The target is a carrier domain-containing protein.

Target sequence: MDKAAFFAAIAEILEVDGSGLTGEENVRDIGNWDSLSVISFVAMVDSDLGRIVDGEKLKSAVTLNDLAAVAGL

Starting antibody Fv, numbered sequentially along each chain: VH: EVQLVQSGAEVKKPGSSVKVSCKASGGSLLLSLFSWVRQAPGQGLEWMGAILPVIDKTNYAQKFQGRVTITADESTSTAYMELSSLRSEDTAVYYCAREPFLDTDPVYWGQGTLVTVSS VL: NFMLTQPHSVSESPGKTVTISCTRSSGKIGSHDLQWYQQRPGSAPTTVIYENDKRPSGVPDRFSGSIDSSSNSASLTISGLKTEDEADYYCQSKDLRDVFSIFGGGTKLTVL

Backbone model:
Amino acid sequence: MDKAAFFAAIAEILEVDGSGLTGEENVRDIGNWDSLSVISFVAMVDSDLGRIVDGEKLKSAVTLNDLAAVAGL
Amino acid sequence: EVQLVQSGAEVKKPGSSVKVSCKASGGSLLLSLFSWVRQAPGQGLEWMGAILPVIDKTNYAQKFQGRVTITADESTSTAYMELSSLRSEDTAVYYCAREPFLDTDPVYWGQGTLVTVSS
Amino acid sequence: NFMLTQPHSVSESPGKTVTISCTRSSGKIGSHDLQWYQQRPGSAPTTVIYENDKRPSGVPDRFSGSIDSSSNSASLTISGLKTEDEADYYCQSKDLRDVFSIFGGGTKLTVL
Repeated sequence: MDKAAFFAAIAEILEVDGSGLTGEENVRDIGNWDSLSVISFVAMVDSDLGRIVDGEKLKSAVTLNDLAAVAGL
Repeated sequence: EVQLVQSGAEVKKPGSSVKVSCKASGGSLLLSLFSWVRQAPGQGLEWMGAILPVIDKTNYAQKFQGRVTITADESTSTAYMELSSLRSEDTAVYYCAREPFLDTDPVYWGQGTLVTVSS
Repeated sequence: NFMLTQPHSVSESPGKTVTISCTRSSGKIGSHDLQWYQQRPGSAPTTVIYENDKRPSGVPDRFSGSIDSSSNSASLTISGLKTEDEADYYCQSKDLRDVFSIFGGGTKLTVL
């Protein structure tokens, strides 16, 4: 999965339009970063990328690029 | 193997507060939902509230709103429940329960903490 | 919010099969994951079913869970009953989005 596909997946989780995402956006400015979004992200990284999310890195993530790094991209 | 070890039994007077701890071993505290559930003598399980530590989100049952505070400390892998303005009806065994986000991990329960409220 | 209703008690003989129901008062039973807990006297609850029909490691396959949309209920089925199965059983529905949980009132299983 490249970063463009990853940002599209995040936009889908947030239920927003993913066009024009650069990776520098604050995830909380794009959509609702709530418990469902976080759980869906952890599940997607596990099922689609085969990786285990580090909870400390996820808690400190701010931007889409931060989320990509949490996913190992 | 996740284990949840709770603090010891407490005897409290009406009007005081109690803070029960729940220390988790194994796995990240952050990628779990932590619930507090109590059971009065001879009664069923009663959900009090929960915390999702990774985003610091809490929710409390309406019955306990304003009296309960649930927190988590990742540095010690410990969740806490504080119940204020104690009454005799608050005498119960208090359980913590941990649910990891991923499907392969079932809910884990602490051993329970007896809190007795008596004058 | 909704309620989960369980029978107060059920009884059945060793070797037989029992089903414990858990009926949701409003909204669809399948909209939230449903768990079943076993609690033996003097002990903490333990999970016997999670995510409607999955068993944790170490739980015998004679325990099974199911959802019935037509009755808006969940069921815990225990086949080949053993005296060690005598316990209180609770259903629970939870919502991770809003961080809340609802427990059923509990069912006392007697194995006679």

All structures and binding outcomes here come from computed models of the complex, not from measurements.

The first mutant is heavy-chain L31F+V54I. L31, in CDR-H1, rests against target V53 and G55, while V54, in CDR-H2, touches target L58 and K59. The mutant is predicted to bind more tightly than the starting design and becomes the current lead. F31 gives up target V53, keeps G55 and reaches V38, V42 and L58, and I54 adds target V38 and G55. Nearby, heavy-chain L102 shifts from target D46 to I39, which light-chain L96 no longer touches. The larger side chains probably fill the hydrophobic surface between the target's helices better, though neither mutation can be credited alone.

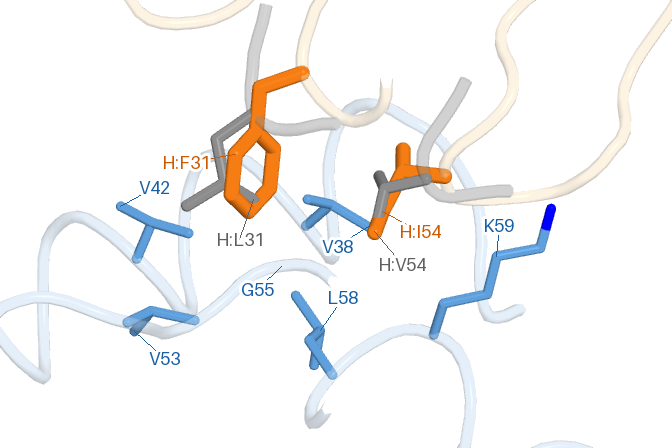
Heavy-chain L31F+V54I beside target V38, V42, V53, G55, L58 and K59, with old side chains in gray, new ones in orange and target residues in blue. In every panel, a dashed line is a polar contact in that particular model; some don't hold up in repeat predictions, and the text doesn't count them.

Light-chain L96H+R97H alters CDR-L3. In the current lead, L96 makes a backbone hydrogen bond with target S35, and R97 forms a salt bridge with target D34 while leaning on L36. Binding is predicted to be weaker, so the mutations are dropped. H97 still touches L36, but the salt bridge is gone and H96 has no stable contact. Heavy-chain F31 and I54 also lose target V42 and V38, respectively. Histidine, shorter than arginine and mostly uncharged, is likely a poorer partner for D34, although L96H may contribute too.

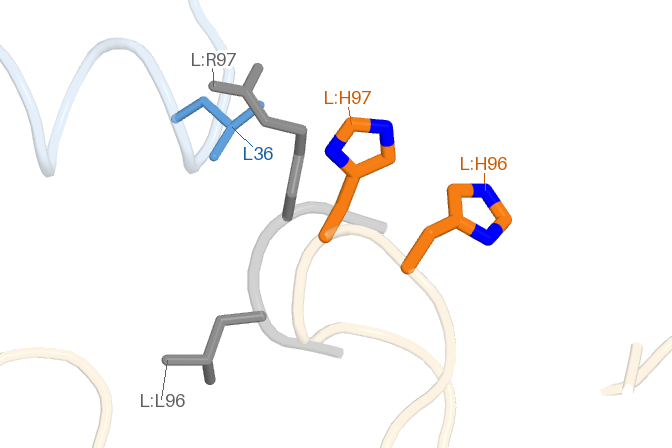
Light-chain L96H+R97H near target L36, with the old binder overlaid on the new pose.

Heavy-chain I54Q replaces an isoleucine lying against target V38, G55, L58 and K59. This mutant is predicted to bind much more weakly, and the current lead stays. The model cannot place it reliably, so its contacts are unknown. A plausible cause is that a polar amide pays to shed water on a surface better suited to hydrocarbon.

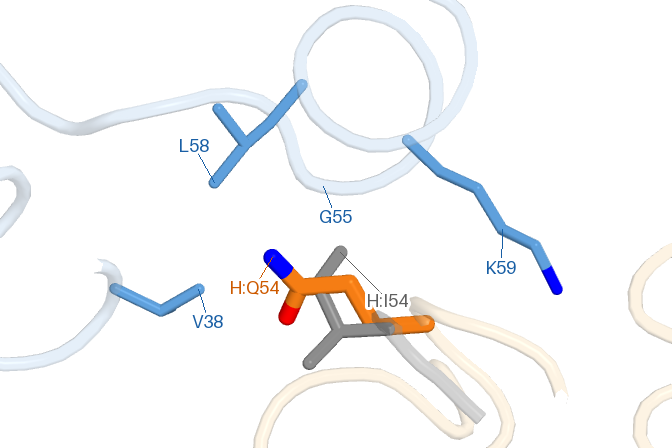
Heavy-chain I54Q overlaid on the earlier design's pose, with target V38, G55, L58 and K59.

Next comes heavy-chain L30Q+L102F. L30, in CDR-H1, covers target G55 and E56, and L102, in CDR-H3, meets target I39 and V42. The pair is predicted to bind far more weakly and is set aside. No dependable pose emerges. Added polarity at position 30 or added bulk at 102 could be responsible.

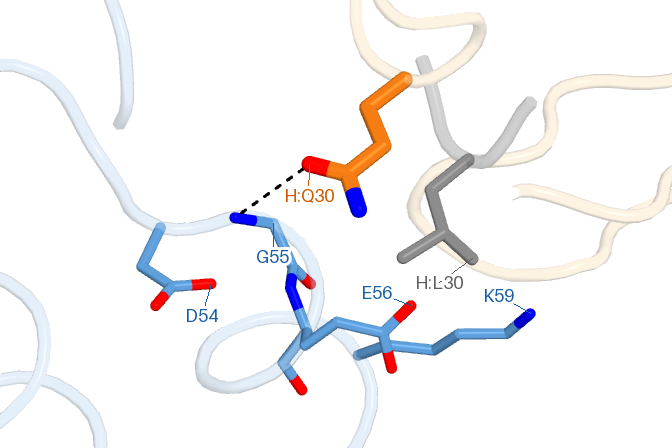
Heavy-chain L30Q with target D54, G55, E56 and K59.

Heavy-chain L30S + light-chain V99I changes the leucine over target G55 and E56, along with a CDR-L3 valine that has no lasting target contact. The mutant is predicted to bind more weakly and is not kept. S30 only grazes G55, and I99 stays off the target. In the heavy chain, L52 loses target S35, I54 loses V38, and D56 loses its salt bridge with K59. Serine may be too small to support this edge of the interface, but its effect is not isolated.

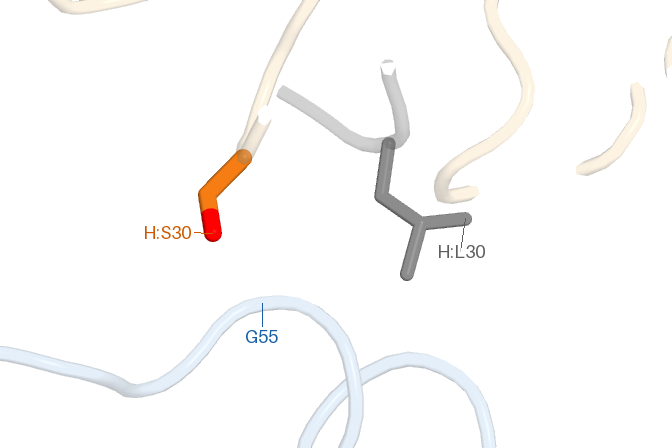
Heavy-chain L30S near target G55, with the old binder overlaid on the new pose.

Heavy-chain D103T + light-chain K28S replaces charged residues in CDR-H3 and CDR-L1, neither in steady contact with the target. Predicted binding is about the same, and the current lead is retained. The new residues make no stable contacts either, which fits the neutral result.

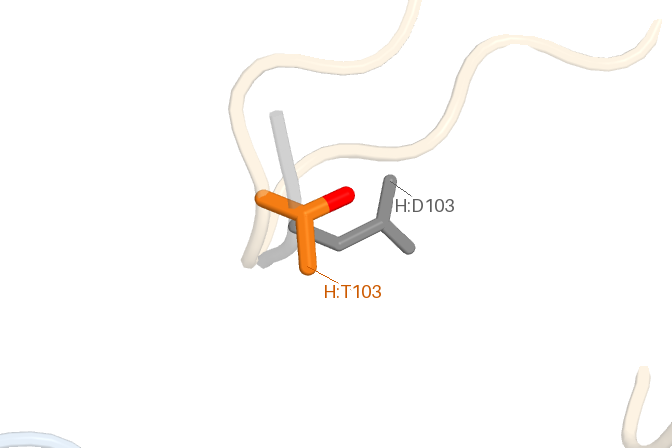
Heavy-chain D103T, with no target residue close enough to draw.

Heavy-chain I55L changes a CDR-H2 residue that touches target D34. The mutant is predicted to bind more tightly and becomes the current lead, adding I55L to L31F+V54I. L55 keeps D34 and also reaches target V38. Leucine is the same size as isoleucine but branches farther from the backbone, so the gain probably comes from a better fit in shape.

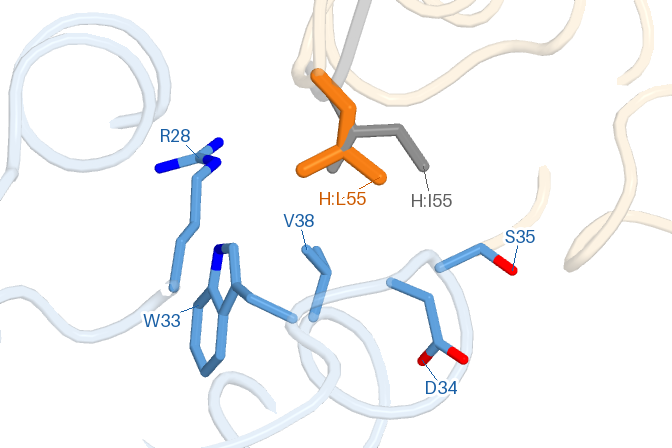
Heavy-chain I55L among target R28, W33, D34, S35 and V38.

In heavy-chain I54T+L102D, the outgoing isoleucine contacts target G55, L58 and K59, and the leucine contacts target I39 and V42. Much weaker binding is predicted, and both mutations are discarded. The pose is too uncertain to read. Each change brings a polar group to a largely nonpolar patch, and a carboxylate beside I39 and V42 is likely costly, but their shares cannot be separated.

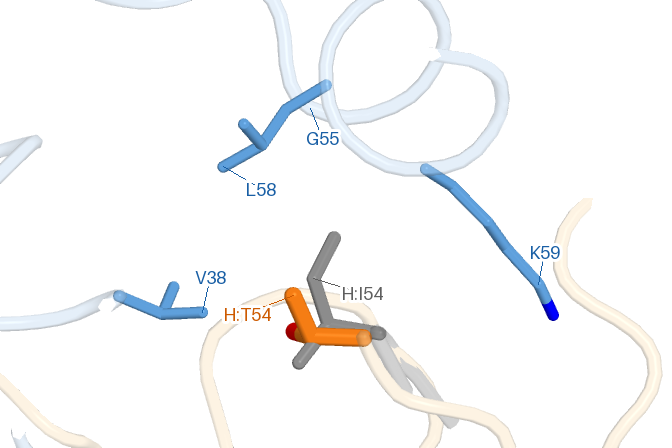
Heavy-chain I54T with target V38, G55, L58 and K59.

Heavy-chain D105S + light-chain V99L alters CDR-H3 and CDR-L3 at positions without stable target contacts. This mutant is predicted to bind more tightly, so both mutations join the current lead. Neither new residue engages the target. Elsewhere, heavy-chain F101 gains target S35, heavy-chain F31 loses V38, and light-chain R97 loses a backbone hydrogen bond with S35. These contacts do not clearly explain the gain, though an indirect effect on loop shape is possible.

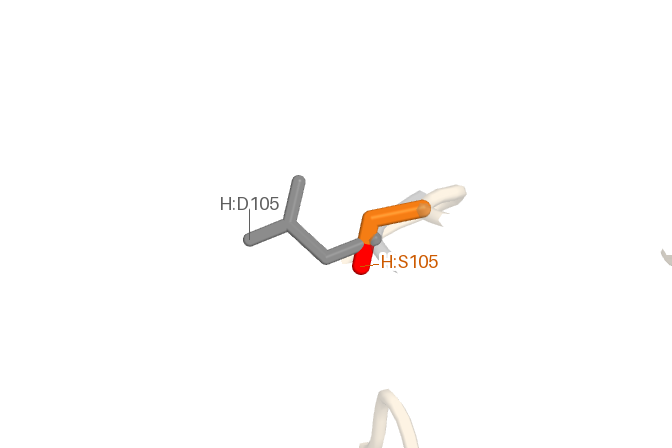
Heavy-chain D105S, with no target residue near enough to show.

Light-chain D53N removes a negative charge from a CDR-L2 position that does not engage the target. Predicted binding is essentially unchanged, and the mutation is not carried forward. N53 finds no target partner either, suggesting that this charge matters little.

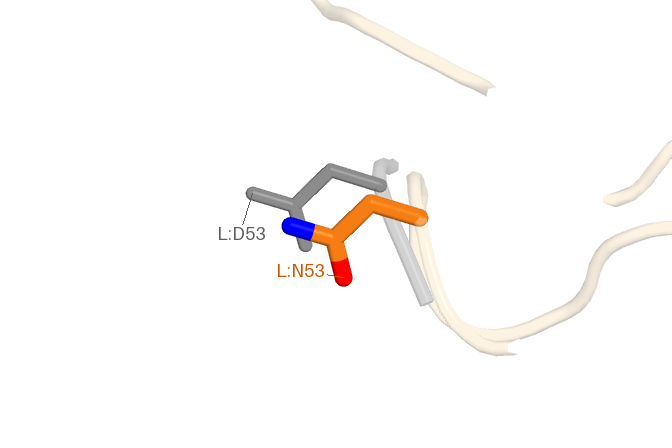
Light-chain D53N, with no target residue within drawing range.

Heavy-chain L30Q + light-chain K94L replaces the leucine on target G55 and E56 and a CDR-L3 lysine with no regular target contact. The mutant is predicted to bind much more weakly, leaving the current lead in place. Q30 touches G55 but loses E56, and L94 makes no stable contact. Poorer packing at position 30 may be the cause, though K94L could also disturb its loop.

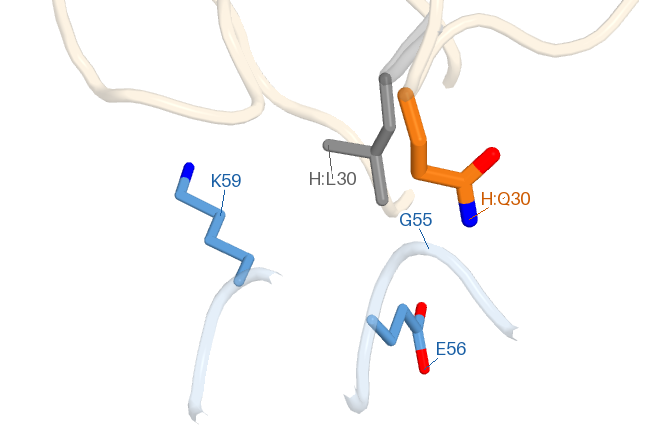
Heavy-chain L30Q beside target G55, E56 and K59.

Heavy-chain L30Q+F34L pairs the same change over target G55 and E56 with one at a CDR-H1 phenylalanine outside the contact surface. It too is predicted to bind far more weakly and is dropped. Q30 rests on G55 and hydrogen-bonds to its backbone, but E56 is lost, and L34 stays clear of the target. An exposed hydrogen bond competes with water and may not repay the lost leucine packing.

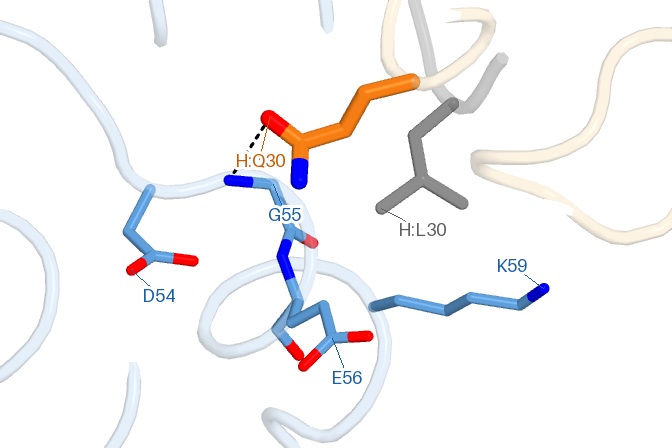
Heavy-chain L30Q near target D54, G55, E56 and K59.

Heavy-chain L30Q+T58A combines replacement of that leucine with a change at a CDR-H2 threonine lacking steady target contact. Predicted binding is again much weaker, and the current lead holds. Q30 contacts target G55 and bonds to its backbone without keeping E56. A58 gains no contact, and heavy-chain L52 loses target S35. The recurring loss with different partner mutations points toward L30Q.

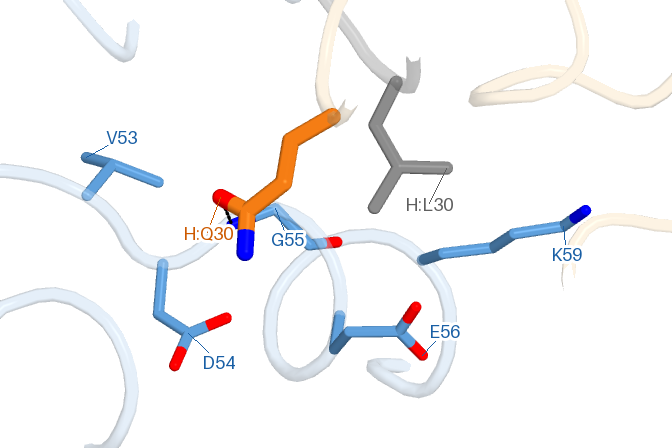
Heavy-chain L30Q with target V53, D54, G55, E56 and K59.

Heavy-chain P53I+D103V changes a CDR-H2 proline whose backbone hydrogen-bonds to target K59, plus the noncontacting CDR-H3 aspartate. The mutant is predicted to bind much more weakly and is not adopted. I53 preserves the hydrogen bond, V103 remains off the target, and heavy-chain F31 loses target V42. These small shifts hardly explain so large a drop. Since threonine was tolerated at 103 in an earlier pair, lost proline rigidity is a reasonable but unconfirmed suspect.

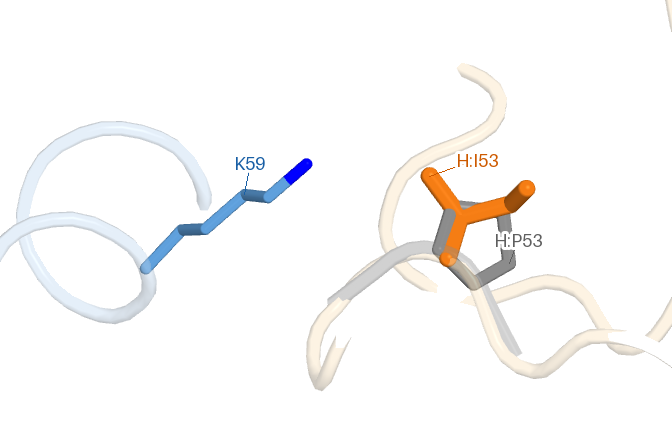
Heavy-chain P53I beside target K59.

Heavy-chain L30Q + light-chain L34V changes the leucine over target G55 and E56 and a CDR-L1 leucine with no stable target contact. Far weaker binding is predicted, so the current lead stands. Q30 again touches G55 and bonds to its backbone while losing E56, and V34 does not engage the target. L30Q is never tested alone, but every mutant carrying it falls sharply, which suggests that glutamine suits this position poorly.

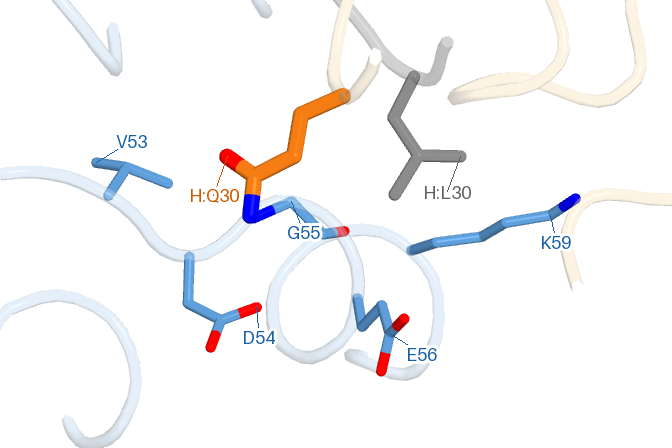
Heavy-chain L30Q alongside target V53, D54, G55, E56 and K59.

The best design overall carries heavy-chain L31F+V54I+I55L+D105S and light-chain V99L. It is predicted to bind much more tightly than the starting antibody, and its interface is modelled with confidence.

Final sequence: VH: EVQLVQSGAEVKKPGSSVKVSCKASGGSLLFSLFSWVRQAPGQGLEWMGAILPILDKTNYAQKFQGRVTITADESTSTAYMELSSLRSEDTAVYYCAREPFLDTSPVYWGQGTLVTVSS VL: NFMLTQPHSVSESPGKTVTISCTRSSGKIGSHDLQWYQQRPGSAPTTVIYENDKRPSGVPDRFSGSIDSSSNSASLTISGLKTEDEADYYCQSKDLRDLFSIFGGGTKLTVL

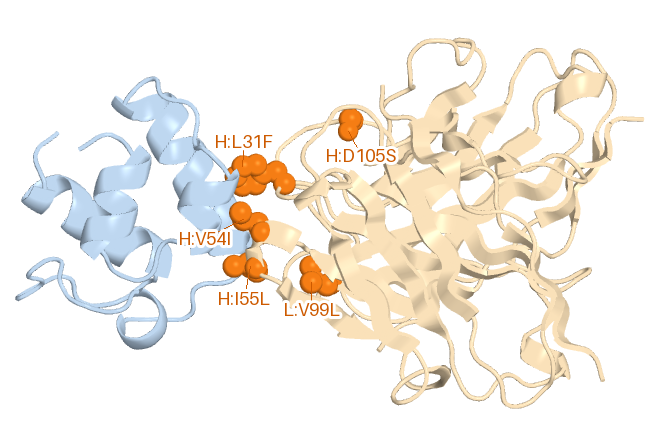
The whole final complex, with the target in pale blue, the binder in pale orange and side chains that differ from the start as orange spheres.

Against this target, the predictions favor large, well-fitted hydrophobic side chains over the helical surface formed by V38, I39, V42, G55 and L58. The heavy chain supplies them through aromatic F31 and F101 and aliphatic L30, I54, L55 and L102, with leucine preferred to isoleucine at 55. Polar contacts border this patch: heavy-chain D56 and the P53 backbone hold target K59, light-chain R97 pairs with target D34, and light-chain L96 makes a backbone hydrogen bond with target S35. Heavy-chain S105 and light-chain L99 are favored as a pair despite making no steady contact.

The predictions disfavor glutamine at heavy-chain 54. On the less direct evidence of paired mutations, they also argue against small or polar residues at heavy-chain 30, threonine at 54, aspartate or phenylalanine at 102, isoleucine in place of P53, and histidines at light-chain 96 and 97.